User: The target is the glyoxalase/bleomycin resistance protein/dioxygenase from Nitrosopumilus.

Target sequence: MMIDEIEGMTVMVSDQQKALDFYTEKLGFESKLDTDVAGFRWIVVGPPNSKTVLSLADPVNVEKWSEKKSTKLDLKIGTPTGIWFFTKNIDETYHELQSKGVEITKPEKQVWGGIMCTVYDQDKNSFGLVGDSEQH

Starting binder: GVVSRQTTELRNADGEVVAEITVEVDEDGRGRVIFRDMDEPPEDADVVHFDSPDEARSLARAIQAFFRKYIGLQ

The structures and binding changes here all come from a computational model assessing predicted interfaces, not from measurement.

What happens with F to H at position 35, on the binder's third strand?

Advisor: Predicted affinity decreases sharply, so the starting binder remains the working design. F35 lies against the target's V37, A38 and W65, whereas the histidine mutant cannot be placed on the target with confidence. A smaller, more polar ring probably suits this greasy patch poorly.

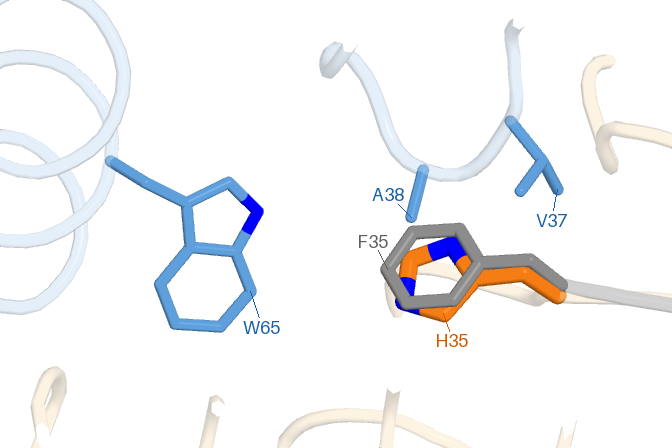
F to H at position 35 near the target's V37, A38 and W65, with the old side chain gray, the new one orange and target residues blue. Throughout, dashed lines are the polar contacts of just the one model drawn; the text counts only contacts that most of the models share.

User: And S to R at position 58, in the helix?

Advisor: This is a better predicted binder and becomes the working design. Serine only grazes the target's E7, while arginine also reaches toward K32, K51 and V53. Its positive charge may complement E7, though all these contacts are faint.

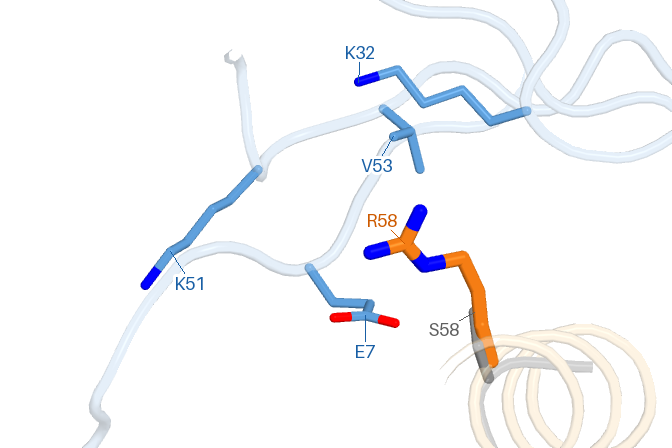
S to R at position 58, with the target's E7, K32, K51 and V53.

User: What about E to L at position 16 with F to I at position 67?

Advisor: The mutant is predicted to bind more weakly and is set aside. Loop position 16 makes no lasting contact either way. In the helix, F67 nestles among the target's A38, F40, W42 and W65, and isoleucine loses hold of them. The missing ring is the likelier cause, though the edits are not separated.

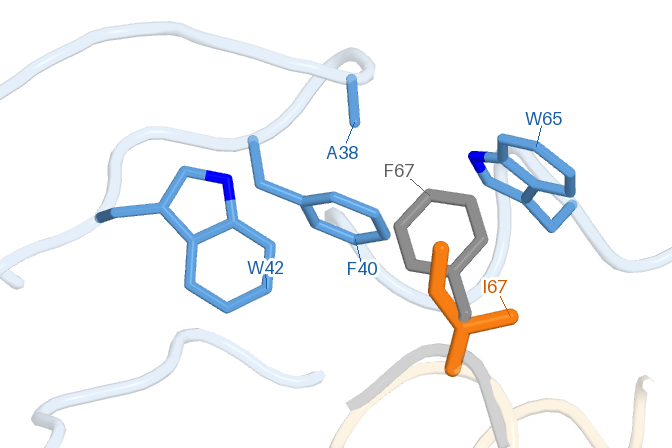
F to I at position 67, with the target's A38, F40, W42 and W65.

User: How does E to F at position 16 fare with D to S at position 37?

Advisor: It is a predicted loss, and neither edit stays. Position 16 again sits clear of the target. On the third strand, the binder's D37 forms a salt bridge with the target's K64 and leans on W65; short, uncharged serine does neither. The binder's V18 and A19 also leave W65, suggesting that this edge of the interface loosens.

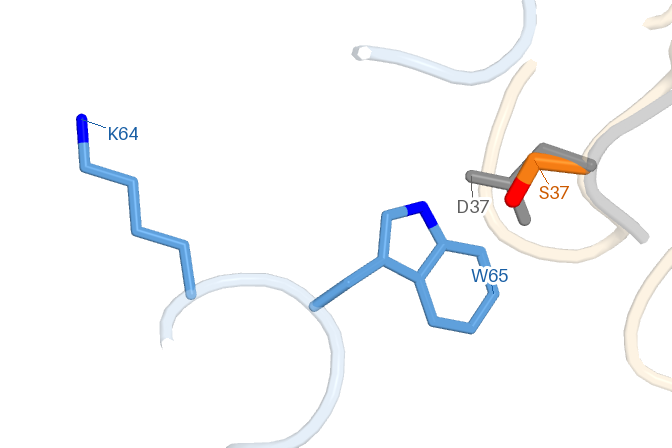
D to S at position 37, with the target's K64 and W65.

User: What follows from G to N at position 29 and I to F at position 71?

Advisor: The pair is much less likely to bind, by the model, and is dropped. Strand position 29 stays off the interface. The binder's I71, late in the helix, meets the target's F40, V62, W65 and S66, and phenylalanine keeps all but S66. That hardly explains so large a loss; the ring may fit awkwardly, or replacing glycine may strain the fold.

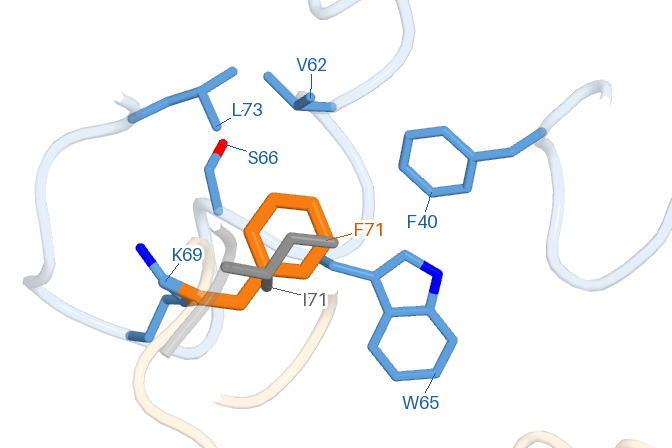
I to F at position 71, with the target's F40, V62, W65, S66, K69 and L73.

User: And F to I at position 35 with L to E at position 59?

Advisor: Predicted affinity is essentially unchanged, so the working design stands. The binder's I35 retains the target's V37 but gives up A38 and W65. In the helix, L59 covers the target's L33, T35, V37 and W42, while glutamate keeps L33 and hydrogen-bonds to W42. That bond, and a new one from the binder's R58 to the backbone of the target's E7, may offset the lost packing.

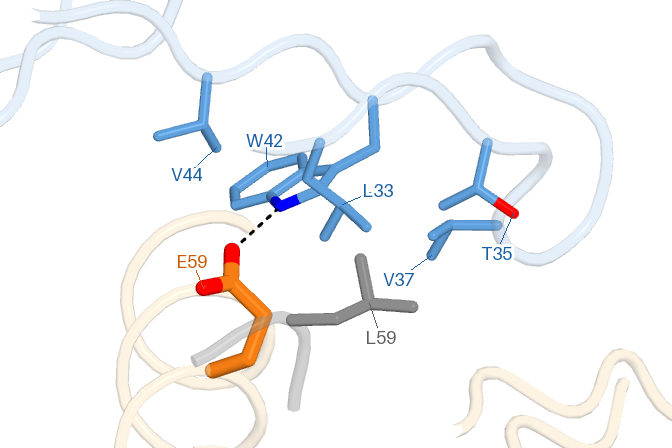
L to E at position 59, with the target's L33, T35, V37, W42 and V44.

User: What do N to E at position 12 and G to E at position 72 do?

Advisor: They bring a large predicted loss and are discarded. Both lie in loops: position 12 goes from brushing the target's K68 to brushing W65, and position 72 has no regular partner before or after. The binder's D37 loses its bridge to the target's K64, but the direct contacts explain little. Glycine may allow a turn at the helix's end that glutamate resists.

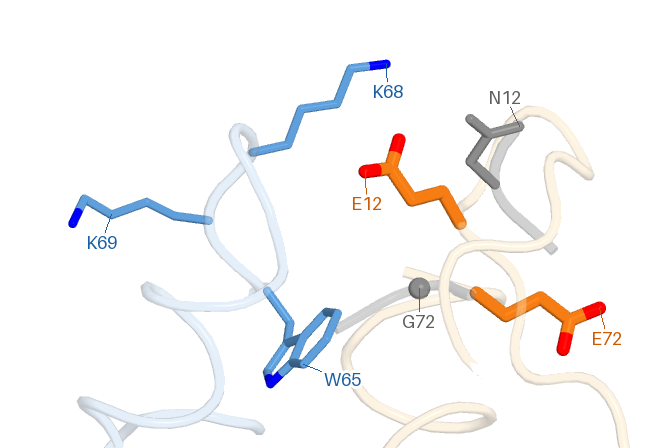
N to E at position 12 and G to E at position 72, with the target's W65, K68 and K69.

User: How about D to E at position 46 with F to W at position 67?

Advisor: This is a poorer predicted binder, so it is not kept. On the fourth strand, glutamate preserves aspartate's contact with the target's V37 and its hydrogen bond to the A38 backbone. Tryptophan at 67 holds the target's W65 but loses A38, F40 and W42, perhaps because it is too bulky to settle between them.

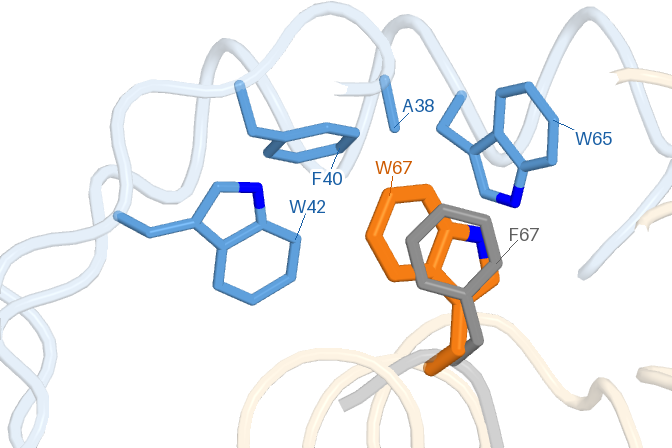
F to W at position 67, with the target's A38, F40, W42 and W65.

User: And I to A at position 63 with I to V at position 71?

Advisor: Predicted affinity decreases, and both isoleucines stay. Each edit shortens a helix side chain: position 63 keeps the target's W42 but loses V37, and position 71 keeps V62 and W65 but loses F40 and S66. Either could leave the hydrophobic surface less well covered.

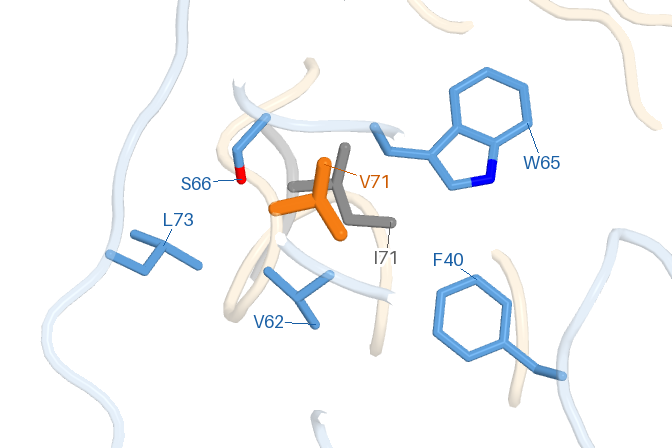
I to V at position 71, with the target's F40, V62, W65, S66 and L73.

User: What does I to A at position 71 do alone?

Advisor: The mutant is predicted to bind far more weakly and is not adopted. Alanine merely skims the target's W65, S66 and E67, leaving F40 and V62 out of reach. This single edit suggests that the hollow needs a substantial nonpolar side chain.

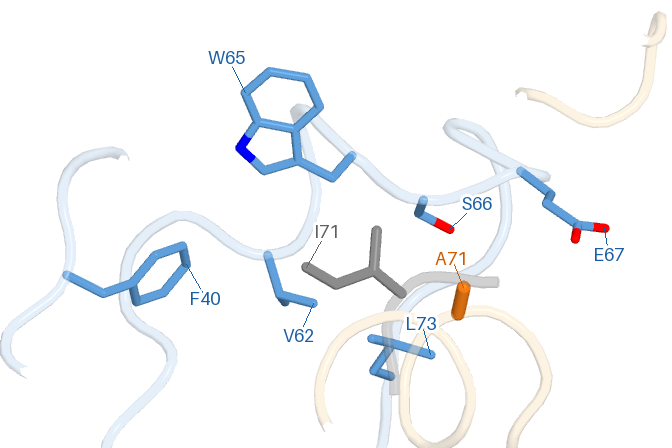
I to A at position 71, with the target's F40, V62, W65, S66, E67 and L73.

User: What of A to E at position 62 with I to L at position 63?

Advisor: The result is a predicted loss, leaving the working design as it is. In the helix, alanine at 62 hardly reaches the target's W42, while glutamate rests against V44, possibly an uncomfortable setting for a charge. Leucine at 63 keeps the target's V37 and W42, but the binder's I71 slips off the target's F40, so a shape change could also contribute.

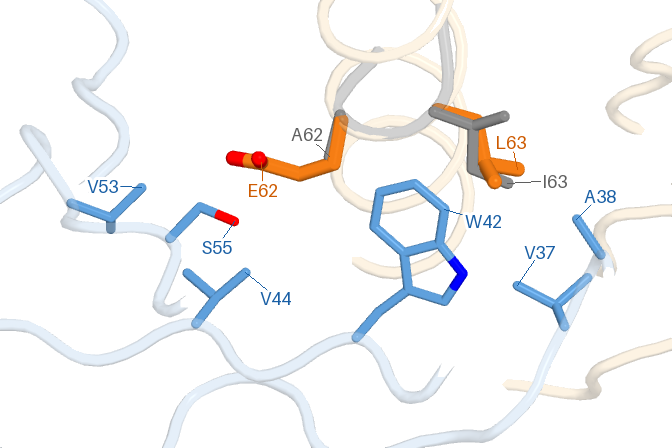
I to L at position 63 and A to E at position 62, with the target's V37, A38, W42, V44, V53 and S55.

User: And E to D at position 16 with Y to F at position 70?

Advisor: The mutant is less likely to bind, by the model, and is left behind. Position 16 remains out of contact, and phenylalanine at helix position 70 meets the target's T10, M12 and L75 just as tyrosine does. The hydroxyl may matter, but the contacts do not account for the decrease.

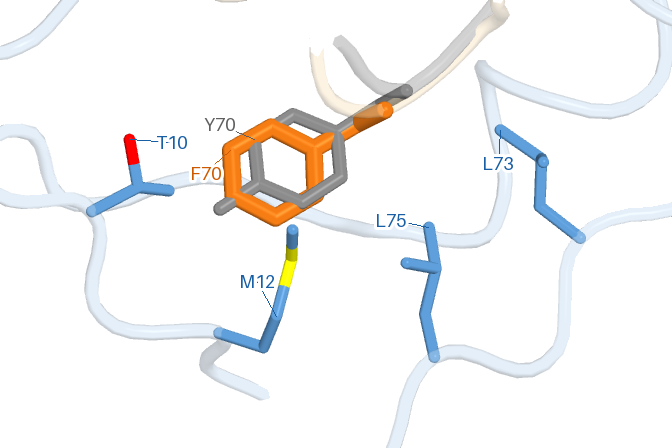
Y to F at position 70, with the target's T10, M12, L73 and L75.

User: How do V to Q at position 18 and L to F at position 59 turn out?

Advisor: Predicted affinity increases, and both enter the working design. On the second strand, valine lies against the target's W65, whereas glutamine only brushes W65 and K68. Phenylalanine at 59 keeps the target's L33, T35, V37 and W42, and may fill that surface more fully. The binder's D37 and D39 also gain salt bridges to the target's K68. Neither edit can take sole credit.

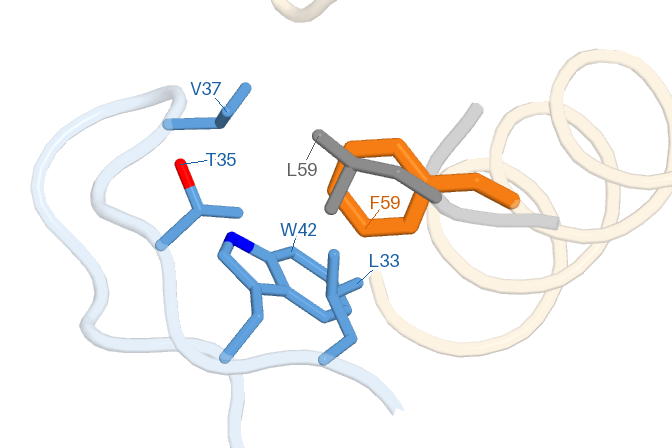
L to F at position 59, with the target's L33, T35, V37 and W42.

User: What about F to Y at position 35 with F to A at position 59?

Advisor: This is a much poorer predicted binder, so both phenylalanines remain. Tyrosine at 35 retains the target's A38 but loses V37 and W65. Alanine at 59 retains L33 but loses T35, V37 and W42. Thinning both patches at once, with no hydrogen bond to the target's W42 in return, plausibly explains the drop.

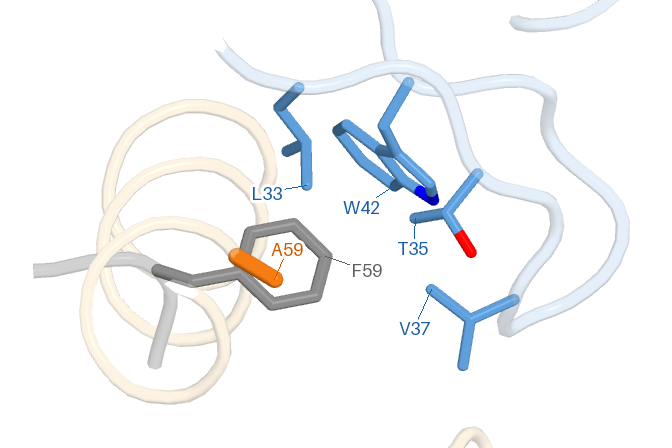
F to A at position 59, with the target's L33, T35, V37 and W42.

User: And A to M at position 62 with R to A at position 68?

Advisor: The mutant is predicted to bind more tightly and becomes the working design. Methionine settles against the target's W42 and V44, where alanine only grazes W42, and it brings no charge to these nonpolar neighbours. The binder's position 68, also in the helix, has no stable target contact in either form. Methionine is therefore the likelier contributor, though it is not tested alone.

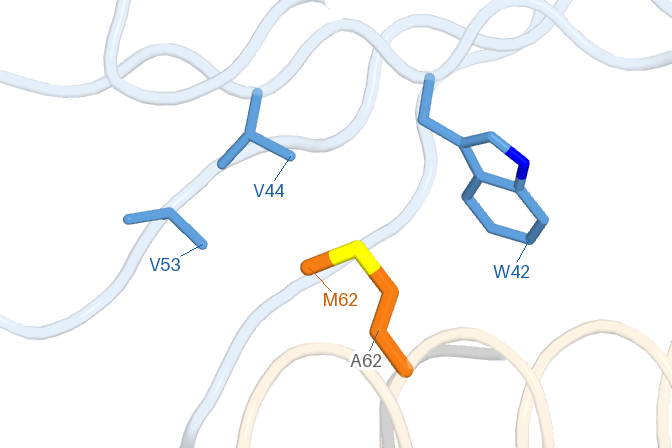
A to M at position 62, with the target's W42, V44 and V53.

User: What does F to W at position 67 do by itself?

Advisor: Predicted affinity decreases, so phenylalanine stays. The binder's F67 now contacts the target's A38, F40 and W65, and tryptophan again keeps just W65. The binder's I71 also loses the target's V62. With no accompanying edit, this supports the idea that the larger ring fits poorly.

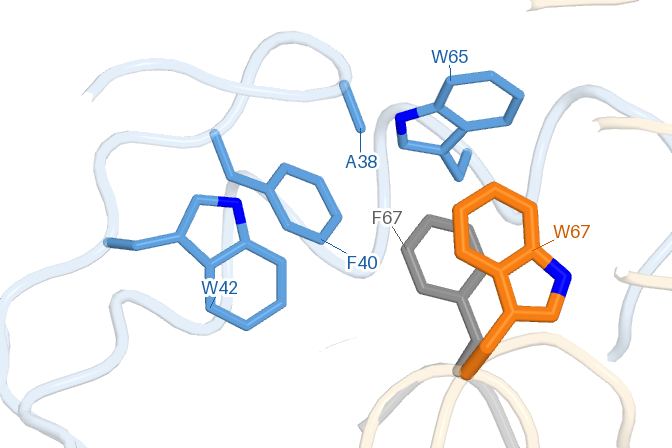
F to W at position 67, with the target's A38, F40, W42 and W65.

User: And A to S at position 19 with F to Y at position 67?

Advisor: That is a large predicted loss, and neither is carried forward. Serine on the second strand gives up alanine's faint contact with the target's W65. Tyrosine keeps A38 and F40 and hydrogen-bonds to the A38 backbone, but it too loses W65, as do the binder's F35 and D37. The new bond apparently cannot make up for uncovering that tryptophan.

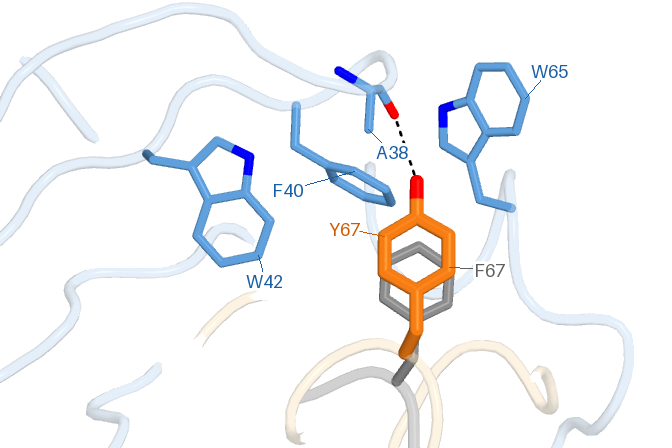
F to Y at position 67, with the target's A38, F40, W42 and W65.

User: What happens with I to L at position 71?

Advisor: Predicted binding stays about level, and the working design keeps isoleucine. Leucine meets the same target residues, F40, V62 and W65, which suggests that size and hydrophobicity matter more here than the exact branching.

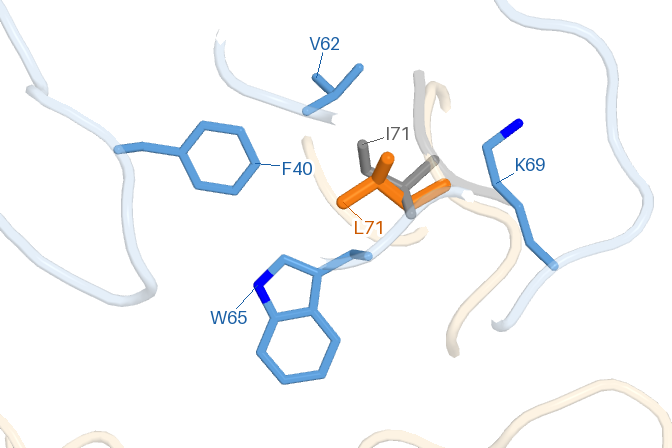
I to L at position 71, with the target's F40, V62, W65 and K69.

User: Which design is best overall?

Advisor: It is the working design, a far better predicted binder than the start, with a confidently modelled interface. It carries V to Q at position 18, S to R at position 58, L to F at position 59, A to M at position 62 and R to A at position 68.

Final binder: GVVSRQTTELRNADGEVQAEITVEVDEDGRGRVIFRDMDEPPEDADVVHFDSPDEARRFARMIQAFFAKYIGLQ

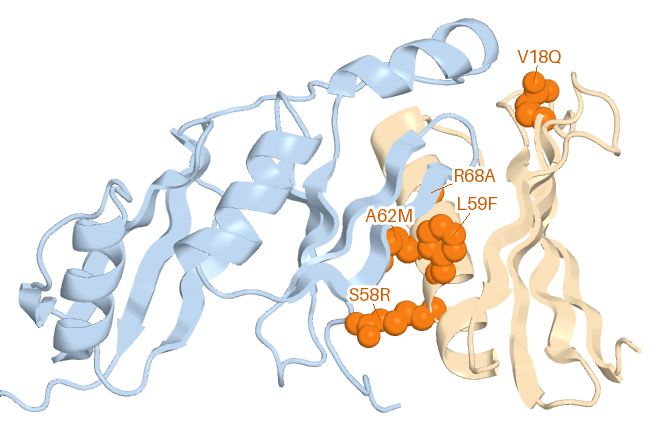
The whole final complex, with the target pale blue, the binder pale orange and side chains that differ from the start as orange spheres.

User: What does this target want from a binder?

Advisor: The predictions favor well-fitted hydrophobic side chains over the target's L33, V37, F40, W42 and W65. On the binder, that means phenylalanine at 35 and 67, and isoleucine or leucine at 71. The best design adds F59, M62, I63, F66 and Y70 along the helix, although glutamate at 59 is tolerated alongside isoleucine at 35.

Around that core, they favor arginine at binder position 58 near the target's E7. The best design also keeps aspartates at 37 and 39 facing the target's K68, and D46 bonded to the backbone of the target's A38.

The predictions argue against histidine at binder position 35, alanine at 71 and tryptophan at 67. Less certainly, since the edits come in pairs, they disfavor isoleucine or tyrosine at 67, alanine at 59, glutamate at 62, phenylalanine at 71, and replacing the glycines at 29 and 72.